# Reading an antibody interface on a nucleotidyl transferase domain

The surface this antibody covers combines a helical face, where aromatic side chains lie among charged and polar ones, with an adjoining loop bearing a histidine and two arginines. It belongs to a polymerase nucleotidyl transferase domain-containing protein from unclassified Spirochaetota.

Target sequence: MDKSIHQSLKDVFPFLKEKFGVSRIAVFGSTAKGAMMPDSDIDMVIEFEHPLGLEFYDLNRFLRNYLHRRVDILTPEGLKSIRSERIKRSIMESLIYV

Starting antibody Fv: VH: QVQLVQSGAEVKKPGASVKVSCKASGYNFTDDDINWVRQATGQGLEWMGGMPVLLGPTGYAQKFQGRVTMTTNTAISTAYMELSSLRSEDTAVYYCVRIVYYETDKGVGSYMDPWGQGTLVTVSS VL: QSVLTQPPSASGTPGQRVTISCSGSSSNIGSSDVSWYQQLPGTAPKLLIYSDNKRPSGVPDRFSGSKSGTSASLAIGGLQSEDEADYYCAAYDTSNPMARVFGGGTRLTVL

A model of the two together, with the target as the first chain:
């Protein structure tokens, strides 16, 4: 995992938990594999204590500004709904928890 | 027109505190971050800290940790920076500045625009 | 000492082209977009260049920016007397993503 992204997520996790009810964060894709290009998006699976509505937009905006990268956020429900079993398995096998 | 207007110059003694205000107009105050930057006479620019106005943690430069506090009052579109335990080396012009974020195909960038007019704080015995 | 390194001064005559360098590291310029600020004597800084090489509305096209690796450069063509000012580069640093780091500033004199 990219060390600066990993540390940045650890540093902000208490805020995410308190404000958005975030219970767990994992990264996947190029960030998780340490193959991140400078312009790569950050792919995350985020678990919540409660469903988010419009707050999801606020979370996305905060994370992209904080990390200086576009972020793609999946919920566990979103991950389960992926039709391609090959893609779903690839994501699940590459998850690295923060 | 987007504008940041700061409170007037202050003269303080060592050990005192100062609170500088920064009133925003011409944009939706909660959309962007406010940061604070200072400049001692004849010196360069030094980032002190900043915060998202609506939502996010406050970040402070290490050297000011423990004696700086940054707050906002969204009802009057105003940001504040308070610096305590003042020393003579804190004599500087203090700027508030809006941070604007933008997306590119290379990521998310930012710039500082506009800057407030600056507030001179003089610390002398 | 500033985090980013700029020459402390630069000079030119009207009509000339002047460049101002800004040197950093992989954790700042190498990872961040670069912006440049003009500070006229006695005034607040003003945004001059953002996103390495883009000009905000109202900035003349004789100002241009570039970035390569861990270094950035501001070029001022067709130098004019009103260009006499201090110039600062800025970036974020991955060690503190909320922070902004600056160059030490370059004082441009128009002779």
């Amino acid at each position: 995992m990219d060390k600066s992204i990993h540390q940045s997520l650890k540093d902000v996790f208490p805020f995410l938990k308190e404000k958005f009810g975030v219970s767990r964060i994992a990264v996947f894709g190029s960030t998780a594999k340490g193959a991140m290009m400078p312009d790569s998006d950050i792919d995350m699976v985020i678990e919540f204590e409660h469903p988010l509505g419009l707050e999801f937009y606020d979370l996305n905006r905060f994370l992209r500004n904080y990390l200086h990268r576009r972020v793609d956020i999946l919920t566990p429900e979103g991950l389960k709904s992926i039709r391609s079993e090959r893609i779903k398995r690839s994501i699940m096998e590459s998850l690295i928890y923060v | 027109q987007v504008q940041l207007v700061q409170s007037g110059a202050e003269v303080k003694k060592p050990g005192a505190s100062v609170k500088v205000s920064c009133k925003a107009s011409g944009y939706n105050f909660t959309d962007d971050d406010i940061n604070w930057v200072r400049q001692a006479t004849g010196q360069g620019l030094e980032w002190m800290g900043g915060m998202p106005v609506l939502l996010g943690p406050t970040g402070y430069a290490q050297k000011f940790q423990g004696r700086v506090t940054m707050t906002t009052n969204t009802a009057i579109s105003t940001a504040y920076m308070e610096l305590s335990s003042l020393r003579s080396e804190d004599t500087a012009v203090y700027y508030c500045v809006r941070i604007v974020y933008y997306e590119t195909d290379k990521g998310v960038g930012s710039y500082m625009d506009p800057w407030g007019q600056g507030t001179l704080v003089t610390v002398s015995s | 000492q500033s985090v980013l390194t700029q020459p402390p001064s630069a000079s030119g005559t009207p009509g000339q082209r002047v460049t101002i360098s800004c040197s950093g590291s992989s954790s700042n310029i190498g990872s961040s977009d670069v912006s440049w600020y003009q500070q006229l004597p006695g005034t607040a800084p003003k945004l001059l260049i953002y996103s390495d090489n883009k000009r905000p509305s109202g900035v003349p096209d004789r100002f241009s920016g570039s970035k390569s690796g861990t270094s950035a450069s501001l070029a001022i063509g067709g130098l004019q007397s009103e260009d006499e000012a201090d110039y600062y580069c800025a970036a974020y640093d991955t060690s503190n993503p909320m922070a902004r780091v600056f160059g030490g500033g370059t004082r441009l004199t128009v002779l």

All structures and binding effects here are computed, not measured, and may be mistaken. Antibody residues carry H: for the heavy chain or L: for the light chain, while target residues have no prefix. Numbering is sequential along each chain. Each trial mutates the reference, the best design so far, and is compared with it.

## Trial 1

What does H:V108Y do in CDR-H3?

Computed binding goes down sharply. H:Val108 lies against His68, Arg69 and Arg70, with a hydrogen bond between its backbone and that of His68. The variant cannot be placed reliably, so crowding by the larger ring is only a plausible explanation.

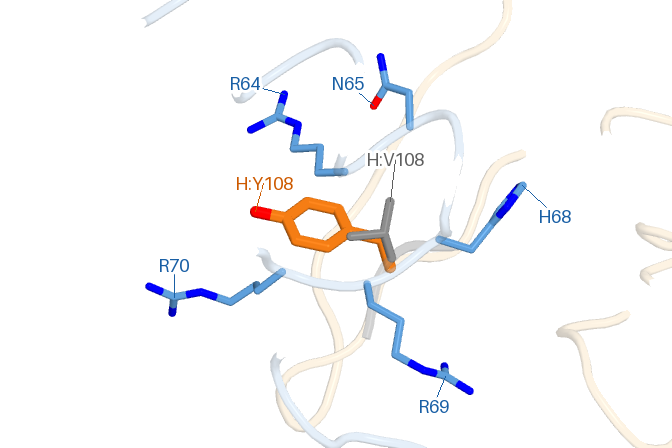
H:V108Y near Arg64, His68, Arg69 and Arg70, with the old side chain gray, the new one orange and target residues blue. Each close-up shows one of several predicted models, with close polar atoms joined by dashes; the text follows the consensus of the predictions, so the two can differ.

## Trial 2

How does H:P57M + H:Y101F fare?

It scores above the start and becomes the reference. In CDR-H2, H:Met57 keeps proline's contacts with Phe15 and Phe62 and also reaches Val12. In CDR-H3, H:Phe101 stays on Asn65 and adds His68. Elsewhere, H:Pro52 and H:Leu55 gain contact with Phe62, and the hydrogen bonds to His68 rearrange. Fuller coverage of the hydrophobic face may explain the gain, though neither mutation is tested alone.

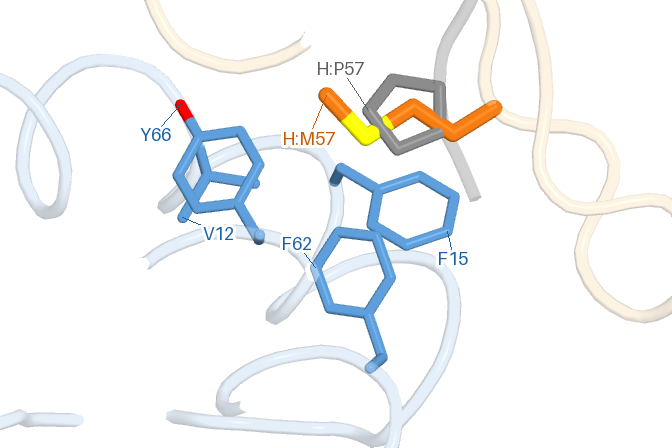
H:P57M beside Val12, Phe15, Phe62 and Tyr66.

## Trial 3

What follows from L:Y92H in CDR-L3?

The variant is predicted to bind better and is carried forward. Histidine gives up tyrosine's hydrogen bond to the Tyr66 backbone but still touches His68. The backbones of H:Val108 and L:Pro97 regain their hydrogen bonds to His68, while H:Phe101 and H:Ser110 lose interactions with it. The smaller ring may let the loops settle more comfortably there.

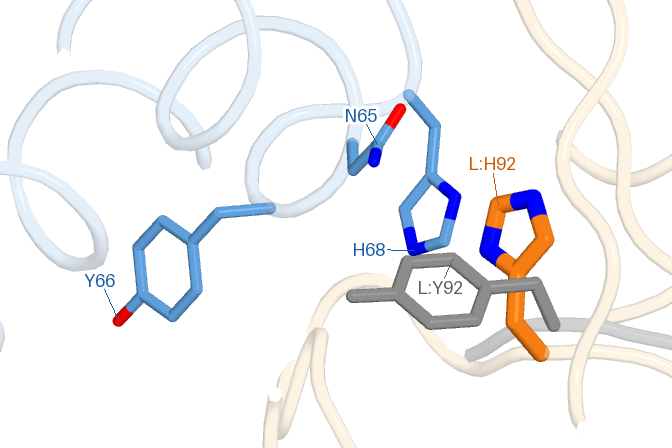
L:Y92H beside Asn65, Tyr66 and His68.

## Trial 4

How does the calculation treat H:L55V in CDR-H2?

It scores about level with the reference, which stays. Valine loses Lys19 but retains Phe15, Phe20 and Phe62, suggesting that a shorter hydrophobic side chain is enough for this aromatic cluster.

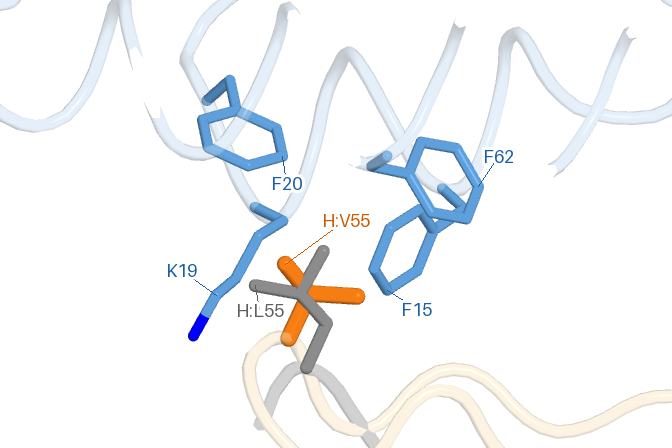
H:L55V among Phe15, Lys19, Phe20 and Phe62.

## Trial 5

What happens with H:L55F + H:M57T + L:P97I?

The combination is strongly disfavored by the calculation. H:Phe55 trades Lys19 for Asp58, and L:Ile97 adds Ser8 and Leu67. The short, polar H:Thr57 keeps only Phe15, losing Val12 and Phe62, and H:Pro52 also leaves Phe62. Thinner hydrophobic packing is a likely cause, but the three effects are not separated.

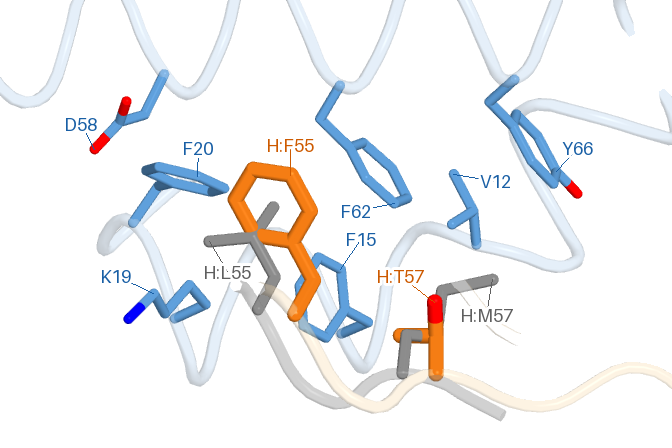
H:L55F + H:M57T with Val12, Phe15, Phe20, Asp58 and Phe62.

## Trial 6

Does H:T58P in CDR-H2 change anything?

Computed binding goes down. Neither residue makes lasting contact with the target. H:Met57 next door loses Phe62, although H:Asp31 gains a salt bridge to Arg61 and H:Leu54 meets Lys19. Proline's restricted backbone may reshape the loop, but these mixed changes do not clearly explain the loss.

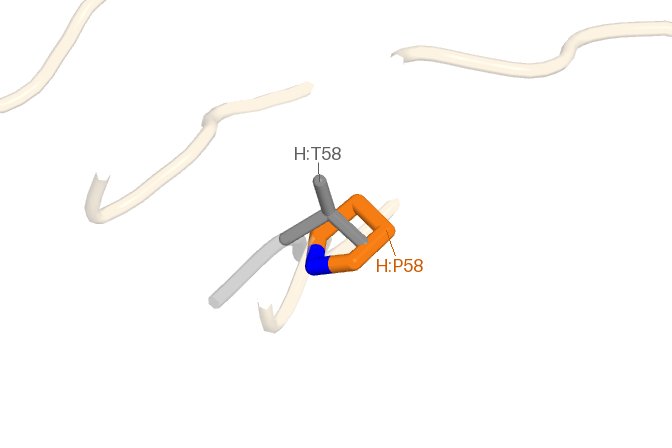
H:T58P, with no target residue near enough to draw.

## Trial 7

What is the effect of L:R100T in CDR-L3?

The variant is inferior by the score. Arginine only grazes His68, threonine has no stable target contact, and H:Leu55 slips off Lys19. The contacts explain little; the arginine might help support the neighboring loops.

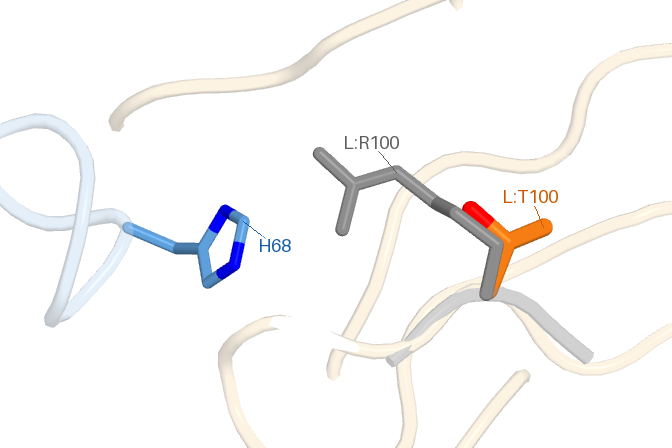
L:R100T near His68.

## Trial 8

Where does H:L55F + L:H92Y + L:P97A land?

Computed binding is essentially unchanged, and the reference stands. H:Phe55 again swaps Lys19 for Asp58. L:Tyr92 recovers its bond to the Tyr66 backbone, while L:Ala97 touches Tyr66 but loses the backbone bond to His68. Effects may cancel, yet H:Phe55 looks tolerable here, which shifts suspicion in trial 5 toward its companions.

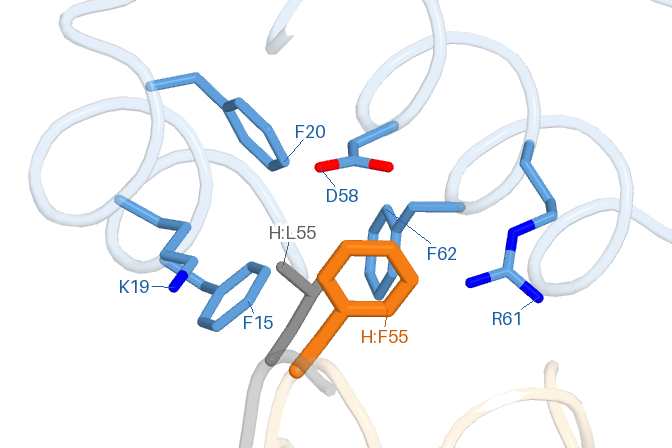
H:L55F among Phe15, Lys19, Phe20, Asp58 and Phe62.

## Trial 9

What comes of H:T30V + H:D31Y in CDR-H1?

The pair is predicted to bind worse. H:Val30 loses threonine's faint contact with Arg61, and H:Tyr31 rests against that arginine without the backbone hydrogen bond H:Asp31 makes. Losing this bond, along with a negative charge near a positive one, may outweigh the new packing.

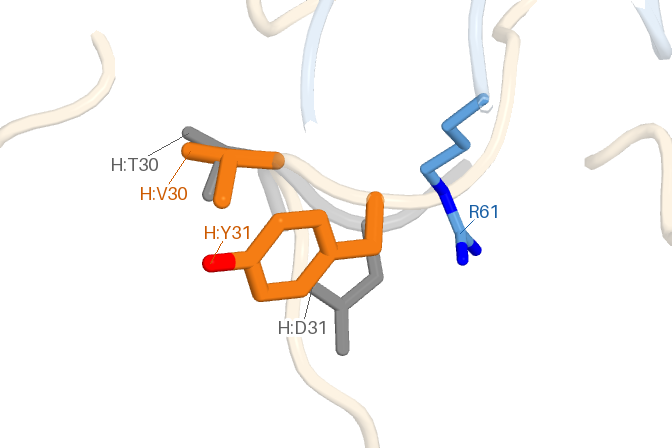
H:T30V + H:D31Y beside Arg61.

## Trial 10

How does H:L55V + H:T104D + L:M98F compare?

It is superior by the score and becomes the reference. H:Val55 touches Phe15, Lys19 and Phe62. Where threonine only brushes Arg70, H:Asp104 hydrogen-bonds to it through its own backbone and brings a complementary charge. L:Phe98 replaces methionine against Tyr66, pairing two aromatic rings. H:L55V alone is neutral in trial 4, so the gain probably involves one or both of the others.

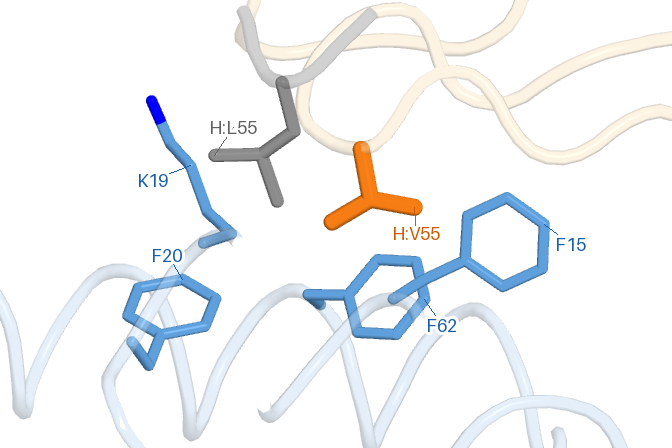
H:L55V with Phe15, Lys19, Phe20 and Phe62.

## Trial 11

What does H:V55I + H:V108Q + L:P97V bring?

It scores below the reference. H:Ile55 exchanges Lys19 for Leu16, and L:Val97 preserves proline's contacts. H:Gln108 loses Arg70, while nearby H:Glu103 loses its packing and salt bridge with Arg64. A disturbed CDR-H3 fit against these arginines seems the likeliest cause.

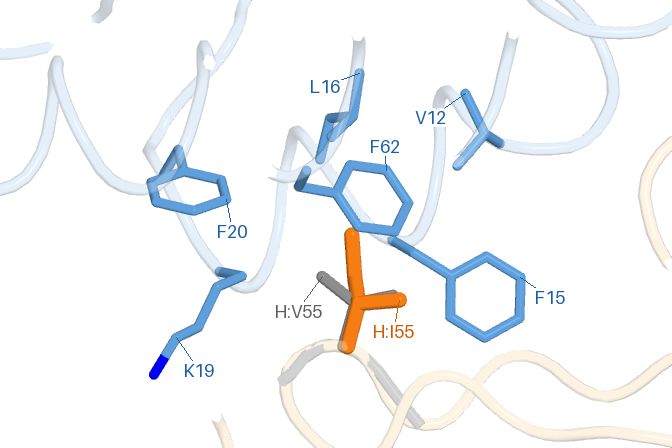
H:V55I near Phe15, Leu16, Lys19 and Phe62.

## Trial 12

Which way does H:M57K + H:E103Y + H:V108H move the prediction?

Computed binding goes far down. No dependable bound structure emerges, so the new contacts are unknown. The mutations put a charge where methionine meets Val12 and Phe15, remove the acid that pairs with Arg64 and Arg70, and enlarge H:Val108. Any of these could contribute.

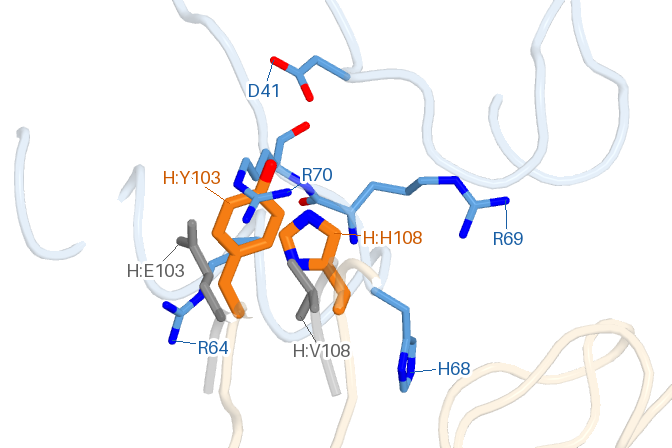
H:E103Y + H:V108H overlaid on the reference pose, near Arg64, His68, Arg69 and Arg70.

## Trial 13

What results from H:L54Y + H:V55S + H:G107E?

The variant is predicted to bind much worse. H:Tyr54 keeps Lys19 and adds Phe15, H:Ser55 loses Lys19, and H:Glu107 merely skims Asp39 and Arg70. H:Pro52 also loses Phe62. A polar serine may suit Phe15 and Phe62 poorly, and replacing glycine could strain CDR-H3.

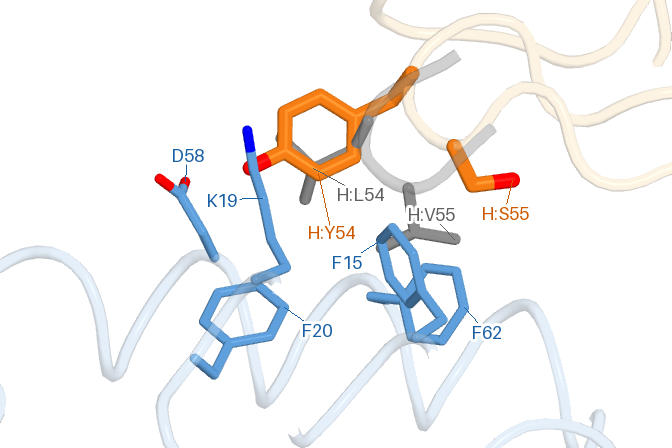
H:L54Y + H:V55S beside Phe15, Lys19, Phe20 and Phe62.

## Trial 14

How is H:P52N + H:F101L + H:E103M judged?

It scores far below the reference. H:Asn52 still meets Phe62, now with a polar group, and H:Leu101 trades His68 for Arg64. H:Met103 touches Arg64 and Arg70 but cannot form glutamate's salt bridges. That lost charge pairing plausibly accounts for part of the drop.

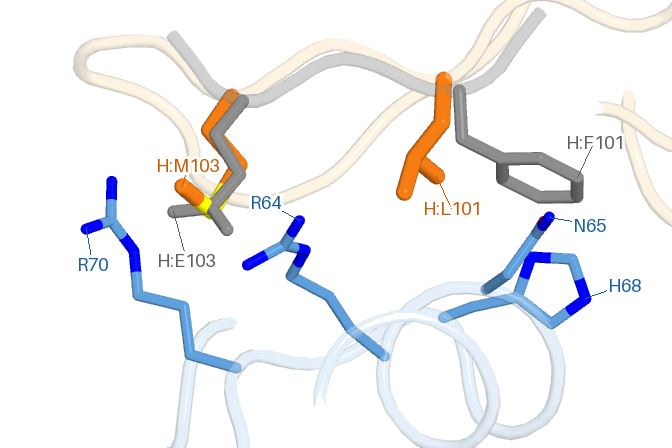
H:F101L + H:E103M with Arg64, Asn65, His68 and Arg70.

## Trial 15

What happens with H:V108N + L:R100S?

The calculation strongly disfavors the pair. In the reference, H:Val108 nestles among Arg64, His68, Arg69 and Arg70, and L:Arg100 grazes His68. The variant's placement is too uncertain to read. Single mutations at both positions lower computed binding in trials 1 and 7, so either could matter.

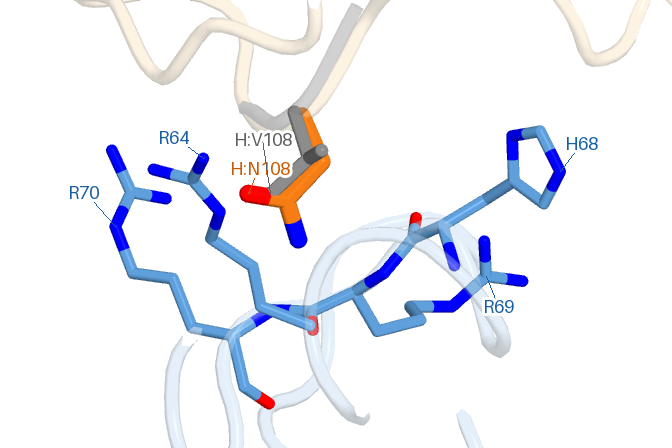
H:V108N overlaid on the reference pose, near Arg64, His68, Arg69 and Arg70.

## The resulting design and what the target wants

The best design comes from trial 10 and is predicted to bind far better than the start. It carries H:L55V + H:P57M + H:Y101F + H:T104D + L:Y92H + L:M98F.

Final sequence: VH: QVQLVQSGAEVKKPGASVKVSCKASGYNFTDDDINWVRQATGQGLEWMGGMPVLVGMTGYAQKFQGRVTMTTNTAISTAYMELSSLRSEDTAVYYCVRIVFYEDDKGVGSYMDPWGQGTLVTVSS VL: QSVLTQPPSASGTPGQRVTISCSGSSSNIGSSDVSWYQQLPGTAPKLLIYSDNKRPSGVPDRFSGSKSGTSASLAIGGLQSEDEADYYCAAHDTSNPFARVFGGGTRLTVL

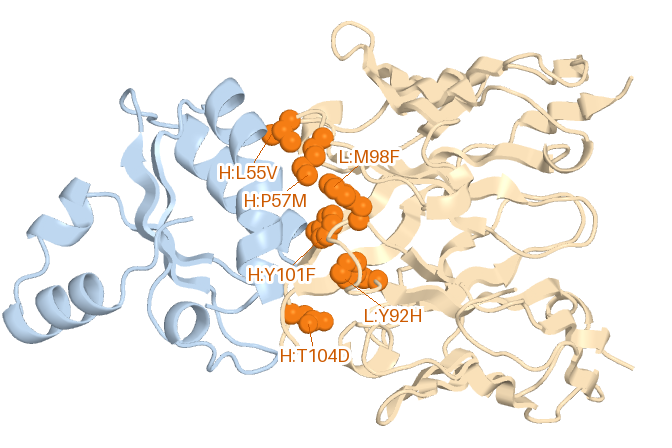
The whole final complex, with the target pale blue, the binder pale orange and side chains that differ from the start as orange spheres.

On the helical face around Val12, Phe15 and Phe62, the predictions favor hydrophobic CDR-H2 side chains: H:Pro52, leucine or valine at H:55, and the long H:Met57. Near Arg64 and Arg70 they favor the acids H:Glu103 and H:Asp104 beside a compact, nonpolar H:Val108. Around Asn65, Tyr66 and His68 they favor the rings of H:Phe101, L:His92 and L:Phe98, alongside L:Pro97. Among the gains, only that of L:His92 is shown by a single mutation.

The predictions argue against replacing H:Val108, since every variant with a larger or polar residue there scores lower. Combined mutations also suggest avoiding polar side chains on the aromatic patch, loss of the H:Glu103 charge, and disturbance of the CDR-H1 contact with Arg61. Even H:Thr58 and L:Arg100, with little or no target contact, score above the replacements tried.